# Tuning an antibody Fv against a DUF4926 protein

The starting design is an antibody Fv that sits mainly on the β-strands of its target, a bacterial DUF4926 domain-containing protein.

Target: MKFEPYTDVALTCDLPKHRLKRGDIVKLVDRHIAADGTESYSIEVFNAVGDTIAVTIVPASALEALREDEVFCARPLNLA

Starting design: VH: QITLKESGPTLVKPTQTLTLTCTFSGFSLDESDGVTSWIRQPPGKALEWLASIYSRDIKVYNPSLKSRLTVTKDTSKNQVVLTMTNMDPVDTATYYCARGEGGKNRYWGQGTLVTVSS VL: DIQMTQSPSSLSTSVGDRVTITCRASQDIDIFLAWYQQKPGKAPKLLIYDATTLQSGVASRFSGSGSGTDFTFTISSLQPEDVATYFCQQYLELPWTFGQGTKLEIK

The predicted pose of the binder on its target:
């Protein structure tokens, strides 16, 4: 099992459909294991005030653990 | 054997608030991971997902109804509760609770028909 | 929202026949599709999840196939107890949505 549900992780790639970018922080809320052993995760994404803005399933390869040498920054939605 | 049972009023007047309770038997909500969902089915129509609550008290709501819905969990009573405000006759449906993972609904209650009329 | 469209809306066939029901998603949902059986007056029962995986305790005559937008549910040899309405459901993203159902009857 690569990640544990109910932990925060970062995206390794953009998810344009949901207006999310590489490095955005997401919460894992469920793990899906396909018949061939492929791991995917349900992610829930919150805006800065705690509202849910997206829930979707991504492959484990779209996720990475947070690191000690990183700090969080606020990124505006809908801006380039 | 895991079972779920919906309880609450079967007749509600327009504008009133509906409170439905899902009671679990055969496992403990505080000892297991999973998702409890509320889903309704108007007579002769498709199922509609309303709201879900995860084991860590994370809640998700159907965006079209989110202003009217609240889902909560009481692990001491082994219950999940749905509250839906400002009921209207179009909300007449059979209401189900279900349990599973990430939108998959493995266990279902028997359902309770809620009629909204004057 | 991802719309789920089933075909046909109803079907009448004989015991022992092969039954095929299709479900189309309005957007790519990968494999995140479930099939349910609902008998009159009863709650739905999960038969298949992840498009092709049979739920524990479900008879082997039921199967599913597909990925992306086009999915198929099959009963290899219809039995009398299979009279029900069958629904697909996507769970890739919120709101989780269901097909309108296919009512299956025996001639």
């Amino acid at each position: 099992m690569k990640f544990e549900p109910y932990t925060d992780v970062a995206l390794t790639c953009d998810l344009p459909k949901h207006r999310l970018k590489r490095g955005d922080i997401v919460k894992l809320v469920d793990r899906h294991i396909a018949a061939d052993g492929t791991e995917s995760y349900s992610i829930e994404v919150f805006n800065a005030v705690g509202d849910t803005i997206a829930v979707t399933i991504v492959p484990a390869s779209a996720l990475e653990a947070l690191r000690e040498d990183e700090v969080f920054c606020a990124r505006p939605l809908n801006l380039a | 054997q895991i079972t779920l049972k919906e309880s609450g009023p079967t007749l509600v007047k327009p504008t009133q608030t509906l409170t439905l309770t899902c009671t679990f038997s055969g496992f403990s909500l505080d000892e297991s991971d999973g998702v409890t969902s509320w889903i309704r089915q108007p007579p002769g129509k498709a199922l509609e997902w309303l709201a879900s609550i995860y084991s860590r008290d994370i809640k998700v709501y159907n965006p079209s109804l989110k202003s009217r819905l609240t889902v909560t969990k009481d692990t001491s009573k082994n219950q999940v509760v749905l509250t839906m405000t400002n009921m209207d006759p179009v909300d007449t449906a059979t209401y189900y609770c279900a349990r599973g993972e990430g939108g998959k609904n493995r266990y279902w209650g028997q359902g309770t028909l809620v009629t909204v009329s004057s | 929202d991802i719309q789920m469209t089933q075909s046909p809306s109803s079907l009448s066939t004989s015991v022992g026949d092969r039954v095929t029901i299709t479900c189309r998603a309005s957007q790519d949902i990968d494999i995140f599709l479930a099939w349910y059986q609902q008998k009159p007056g009863k709650a739905p029962k999960l038969l298949i999840y992840d498009a092709t995986t049979l739920q524990s305790g479900v008879a082997s005559r039921f199967s599913g196939s597909g990925s992306g937008t086009d999915f198929t549910f099959t009963i290899s040899s219809l039995q009398p107890e299979d009279v029900a309405t069958y629904f697909c459901q996507q769970y890739l993203e919120l709101p989780w949505t269901f097909g309108q159902g296919t009512k299956l009857e025996i001639k």

Numbering is sequential along each chain. Binder residues carry VH or VL, and all others belong to the target. CDR-H2 rests on Y6, K27 and V29, and CDR-H3 reaches D30. CDR-L3 runs along the V55–I57 strand and also meets the loop residues K17 and H18.

Every structure and verdict on binding here comes from computation, with nothing measured.

## VH I58V

VH I58 lies against Y6, K27 and V29. What happens if it becomes valine, one carbon smaller?

Prediction: The modelled interface improves, and this mutant becomes the running best. Valine keeps Y6 and V29 but lets go of K27. The contacts alone do not explain the gain.

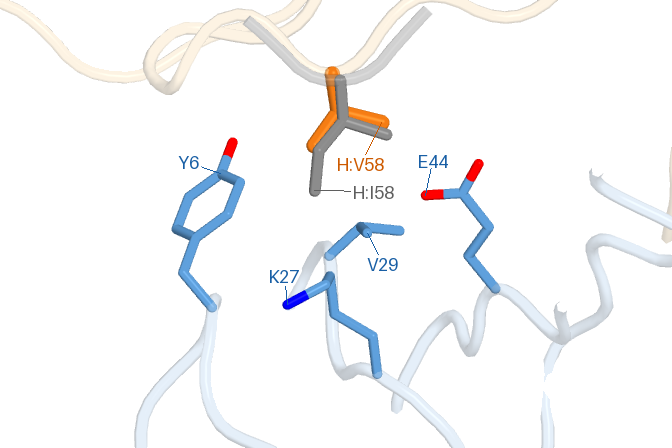
VH I58V beside Y6, K27, V29 and E44, with the old side chain gray, the new one orange and target residues blue. In every panel, a dashed line is a polar contact in that particular model; only those that persist from model to model count as bonds in the text.

## VL E93D

VL E93 forms a salt bridge with K17, hydrogen-bonds to H18 and touches T56. How does a shorter acid fare?

Prediction: The modelled interaction gets weaker. Aspartate hydrogen-bonds to H18 and T56, but the salt bridge goes, as does CDR-L3's backbone pairing with V55 and I57. Its shorter reach may pull the loop out of line.

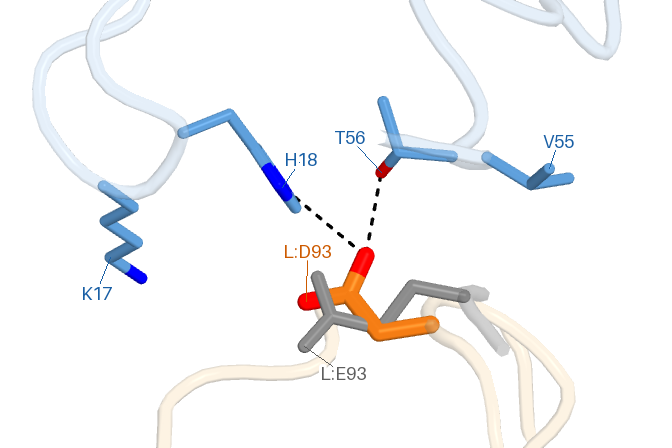
VL E93D with K17, H18, V55 and T56.

## VH S55L and VL L92Y

VH S55 hydrogen-bonds to Y6, while VL L92 lies against I57 and pairs with its backbone. What do larger side chains do here?

Prediction: A large predicted loss follows, and the binder cannot be placed reliably. Removing the serine hydroxyl may matter, but either mutation could be responsible.

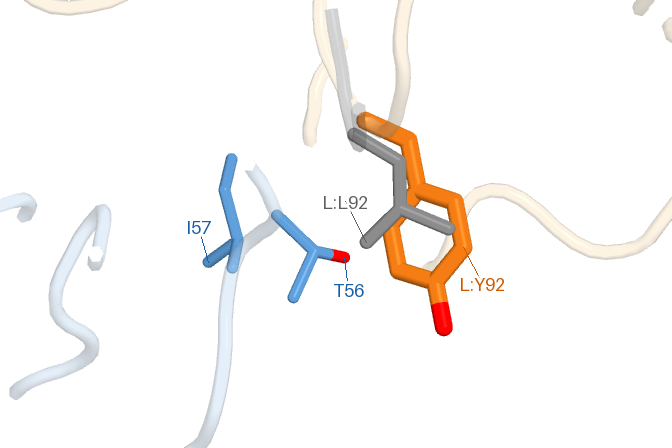
VL L92Y next to T56 and I57.

## VH E101R

VH E101 only grazes the target's D30, another acid. What comes of reversing its charge?

Prediction: The mutation is expected to reduce affinity sharply. Arginine does form a salt bridge with D30, so the contacts leave this loss unexplained.

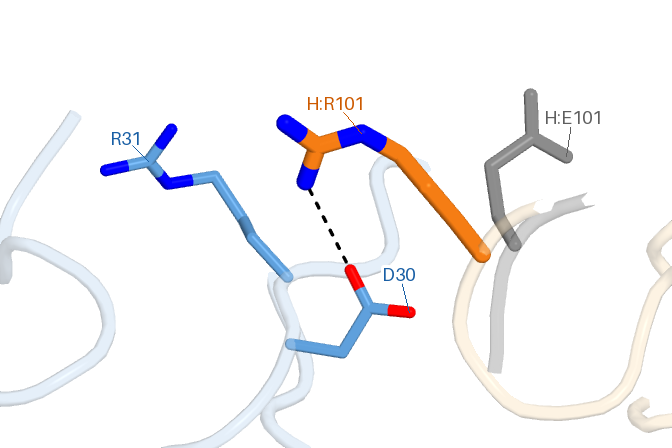
VH E101R near target D30 and R31.

## VH R56I, VH V58Y and VL E93Y

VH R56 touches Y6, VH V58 meets Y6 and V29, and VL E93 engages K17, H18 and T56. What if isoleucine and two tyrosines take over?

Prediction: The calculation strongly disfavors the mutant and finds no dependable binding arrangement. Lost pairing with K17 and added bulk are both possible causes.

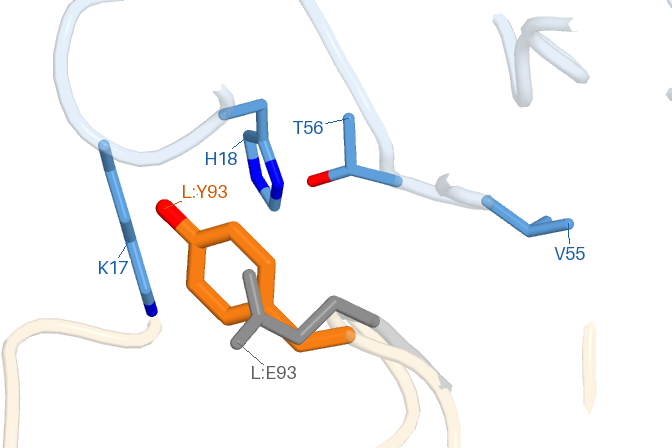
VL E93Y, laid onto the earlier design's pose, with K17, H18, V55 and T56.

## VH K59E, VL L92Y and VL E93S

VH K59 brushes E44, VL L92 holds I57, and VL E93 bonds to K17 and H18. How do an acid, a ring and a small hydroxyl compare?

Prediction: The modelled interface deteriorates badly. VL Y92 keeps I57 and bonds to T56 through its backbone, but VL S93 retains only T56, and VH E59 makes no lasting contact. Giving up the bonds to K17 and H18 plausibly contributes.

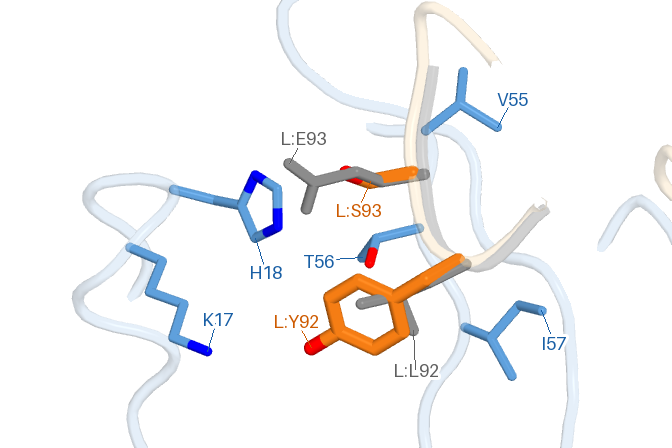
VL L92Y and VL E93S with K17, H18 and V55–I57.

## VH G102N, VL E93D and VL L94T

VH G102 bonds to D30 through its backbone, VL E93 pairs with K17, and VL L94 lies along V55. What results from three short polar side chains?

Prediction: This is a predicted gain, and all three mutations join the running best. VH N102 keeps the backbone bond, nestles against D30, H32 and S42, and hydrogen-bonds to S42. VL T94 adds a side-chain bond to the V55 backbone.

VL D93 bonds to H18 and T56 and, this time, keeps the K17 salt bridge. Since it was disfavored alone, its companions probably help it fit, though their shares cannot be separated.

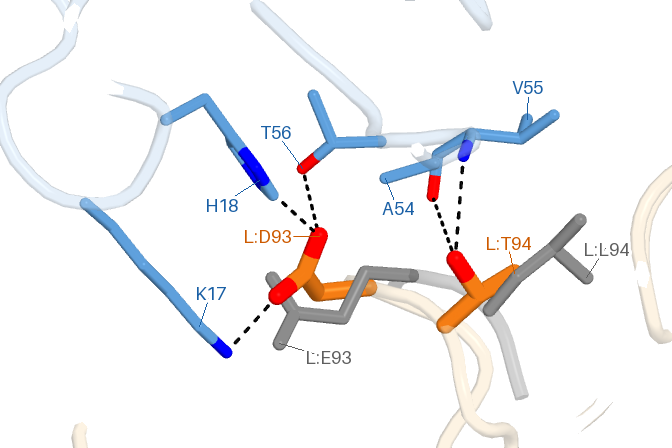
VL E93D and VL L94T with K17, H18 and A54–T56.

## VH S55D, VH N102L and VL D93S

VH S55 bonds to Y6, VH N102 to D30 and S42, and VL D93 to K17, H18 and T56. How interchangeable are these polar groups?

Prediction: The modelled interaction gets much weaker. VH D55 leaves Y6, VH L102 loses S42, and VL S93 loses K17. Each mutation removes a polar interaction, so the cost may be shared.

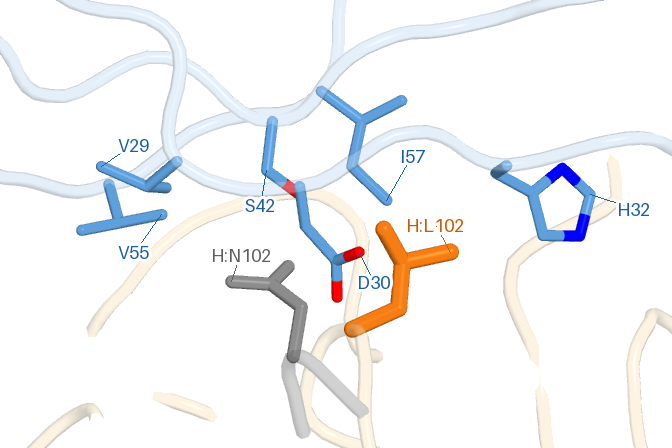
VH N102L among target V29, D30, H32, S42, V55 and I57.

## VH Y54N and VH N102L

VH Y54 covers V29 and V55, and VH N102 sits by D30, H32 and S42. Suppose the first becomes a small amide and the second nonpolar: what follows?

Prediction: The pair is expected to reduce affinity greatly. VH N54 hydrogen-bonds to Y6 but leaves both valines, and VH L102 touches only V29. Hydrophobic cover and polar anchoring probably both suffer.

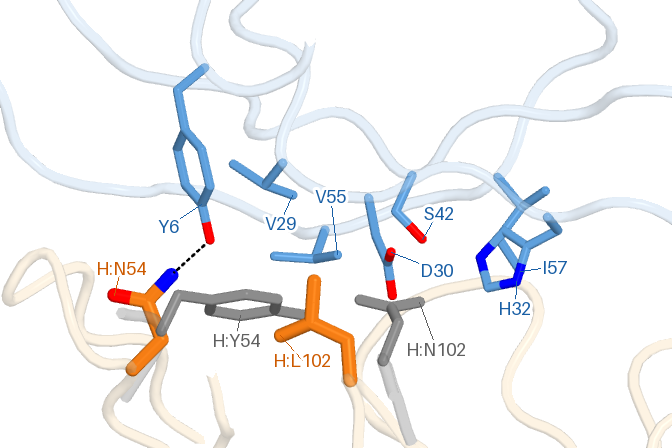
VH N102L and VH Y54N with target residues including Y6, V29, D30, S42 and V55.

## VH V58L, VL T53A and VL W96R

VH V58 contacts V29 and E44, VL T53 skims A35, and VL W96 leans on V55. How does the target take these three replacements?

Prediction: The predicted loss is large. VH L58 keeps the same partners, but neither VL A53 nor VL R96 stays in contact. Swapping an aromatic ring for a charge beside nonpolar V55 is a likely contributor.

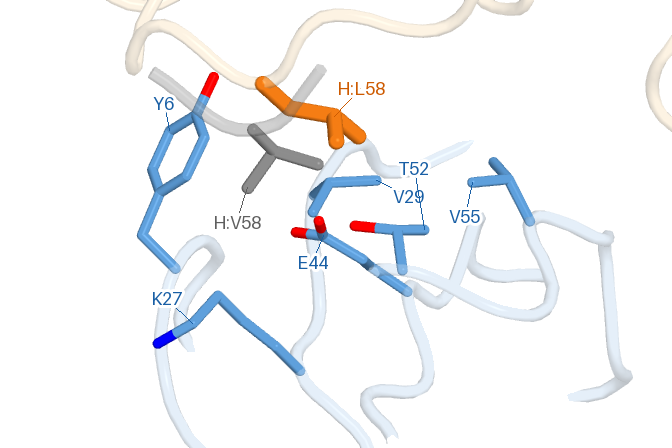
VH V58L with Y6, K27, V29, E44, T52 and V55.

## VH R56E, VH V60A and VL T94G

VH R56 rests on Y6, VH V60 on T52, A54 and V55, and VL T94 on V55. What does a charge reversal with two truncations bring?

Prediction: The modelled interface deteriorates severely. VH E56 disengages, VH A60 merely brushes E44 and V55, and VL G94 keeps only its backbone pairing. Thinner packing around V55 may account for part of this.

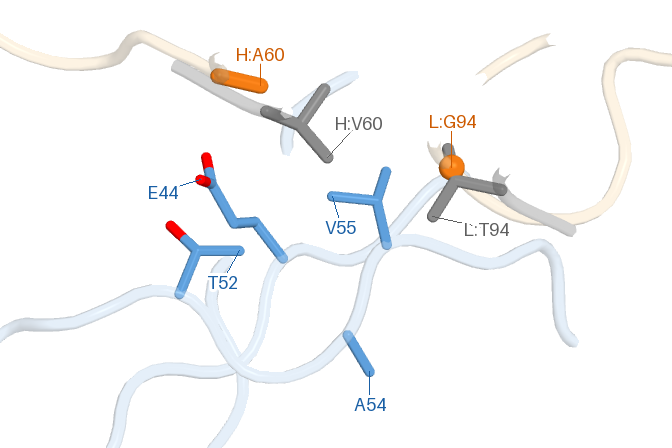
VH V60A and VL T94G with E44, T52, A54 and V55.

## VH V60L and VL D50M

VH V60 spans T52, A54 and V55, whereas VL D50 hardly reaches I33 and A34. What do longer, nonpolar side chains change?

Prediction: This mutant is heavily disfavored by the calculation. VL M50 settles against I33 and A34, but VH L60 keeps only V55, and VH Y54 slips off that residue. Leucine may fit here less well than compact valine.

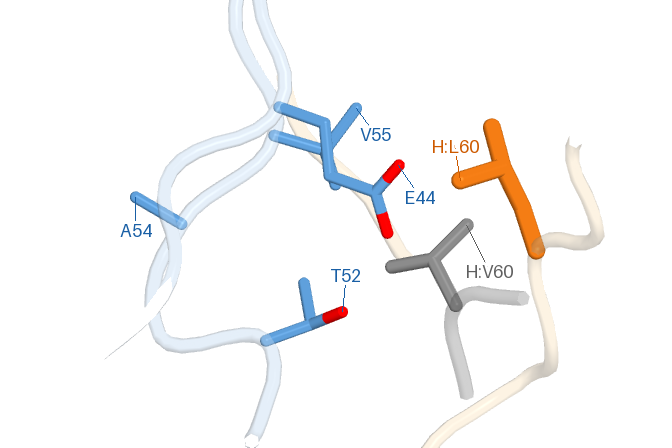
VH V60L beside E44, T52, A54 and V55.

## VH D30S

VH D30, in CDR-H1, has no persistent contact with the target. Does replacing it with serine matter?

Prediction: The modelled interaction is about unchanged, so the running best stays. Serine is likewise out of contact. Elsewhere VL F32 and VL D50 pick up H32, without evident benefit.

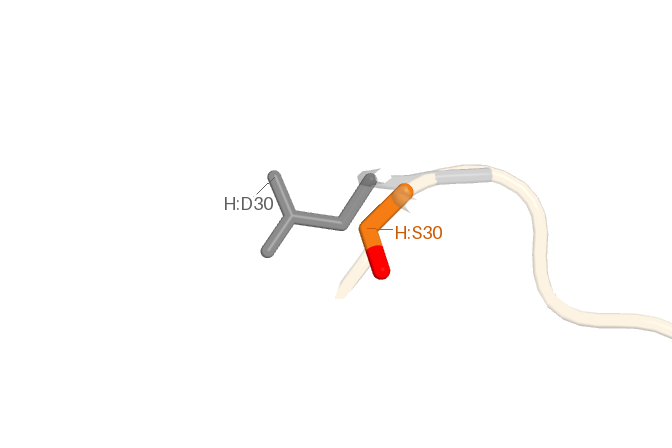
VH D30S, with no target residue near enough to draw.

## VL I31V and VL D93Q

VL I31 lightly touches A34, and VL D93 engages K17, H18 and T56. What is the effect of trimming one and neutralizing the other?

Prediction: The result is a predicted loss. VL V31 drops out of contact, while VL Q93 still meets H18 and T56 but lacks the K17 salt bridge and the T56 hydrogen bond. This suggests again that the acid matters.

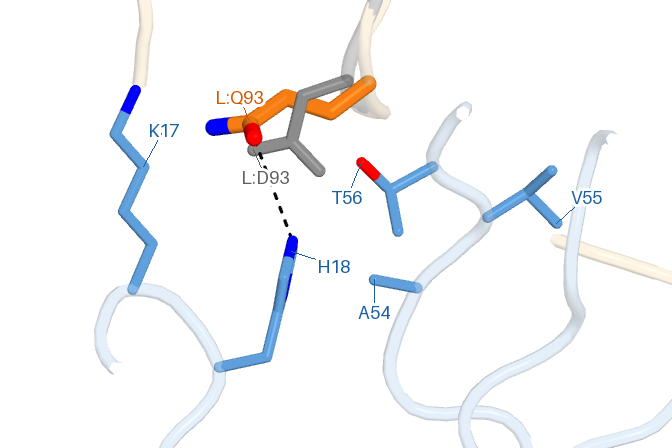
VL D93Q with K17, H18 and A54–T56.

## VH V35L and VH E101R

VH V35 makes no regular target contact, and VH E101 sits at the edge of target D30. How do leucine and arginine behave together?

Prediction: They are expected to enhance affinity, and both enter the running best. VH R101 lies against D30 and forms a salt bridge with it. VH N102 gains a bond to the R31 backbone, and VL F32 and VL D50 engage H32.

VH L35 stays off the target but might help position CDR-H3. The running best has also changed since arginine was tried alone, so leucine cannot take sole credit.

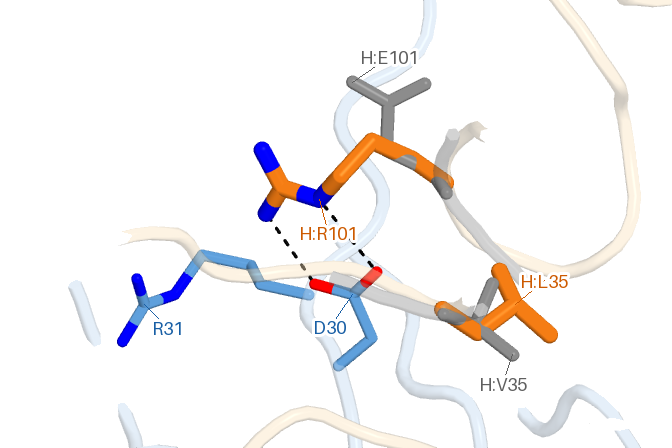
VH E101R and VH V35L with target D30 and R31.

## VH V58I, VH N102L and VL L92D

VH V58 touches V29 and E44, VH N102 bonds to D30, R31 and S42, and VL L92 covers I57. What if the VH sites grow more hydrophobic and the VL site turns acidic?

Prediction: The modelled interaction becomes far weaker. VH I58 adds Y6, and VL D92 trades packing against I57 for a K17 salt bridge. VH L102 touches only I57, and the new contacts apparently cannot offset those lost.

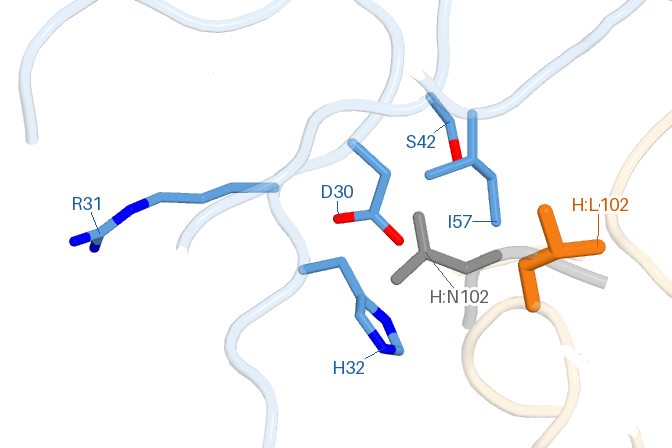
VH N102L with target D30, R31, H32, S42 and I57.

## VH V58Y, VH R101L and VH N102H

VH V58 sits against V29 and E44, while VH R101 and VH N102 both grip target D30. Where do two rings and a leucine lead?

Prediction: The calculation strongly disfavors them, and the binder shifts on the target. VH Y58 moves to T52, I53 and V55, and VH H102 to V55–I57. VH L101 touches D30 without a salt bridge. Added bulk and lost polar anchors may together drive the move.

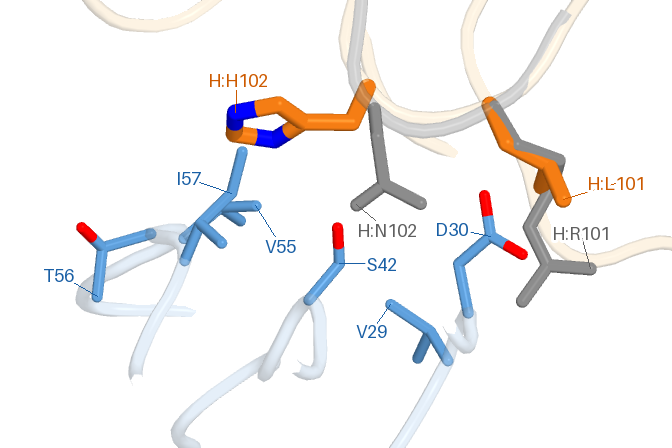
VH N102H and VH R101L, with the old binder laid onto the new pose, near target V29, D30, S42 and V55–I57.

## The final design and what the target wants

The overall best is the VH V35L and VH E101R mutant, which also carries VH I58V, VH G102N, VL E93D and VL L94T. Its interface is confidently modelled and represents a large predicted gain over the start.

Final design: VH: QITLKESGPTLVKPTQTLTLTCTFSGFSLDESDGLTSWIRQPPGKALEWLASIYSRDVKVYNPSLKSRLTVTKDTSKNQVVLTMTNMDPVDTATYYCARGRNGKNRYWGQGTLVTVSS VL: DIQMTQSPSSLSTSVGDRVTITCRASQDIDIFLAWYQQKPGKAPKLLIYDATTLQSGVASRFSGSGSGTDFTFTISSLQPEDVATYFCQQYLDTPWTFGQGTKLEIK

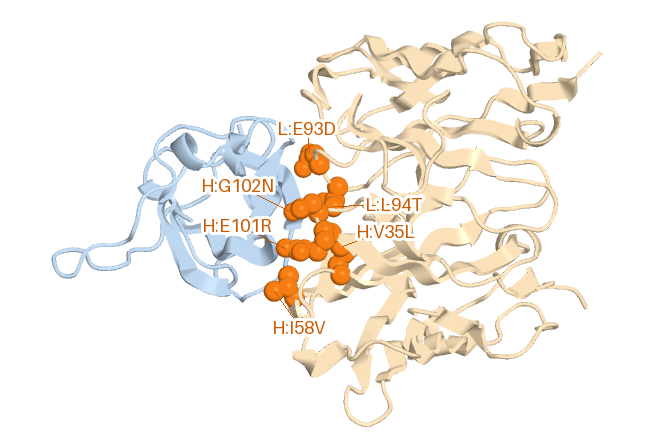
The final complex, with the target pale blue, the binder pale orange and side chains that differ from the start as orange spheres.

The predictions favor a binder that pairs its backbone with the V55–I57 strand through VL L92 and VL T94 and covers the nonpolar surface nearby. Aromatic VH Y54 and VL W96 and compact VH V60 surround V55. Valine suits VH position 58 beside V29, while the hydroxyl of VH S55 and the long side chain of VH R56 hold Y6.

Around that core, they favor an acid at VL position 93 that reaches K17 and H18, and asparagine at VH position 102 to bond with D30, R31 and S42. VH R101 pairs with target D30, but like VL D93 it is favored only in combination.

The calculation disfavors mutants that strip packing from V55, remove the charge at VL position 93, put leucine or histidine at VH position 102, or enlarge VH position 58. Most of these mutations come in groups, so the lessons for single positions remain inferences.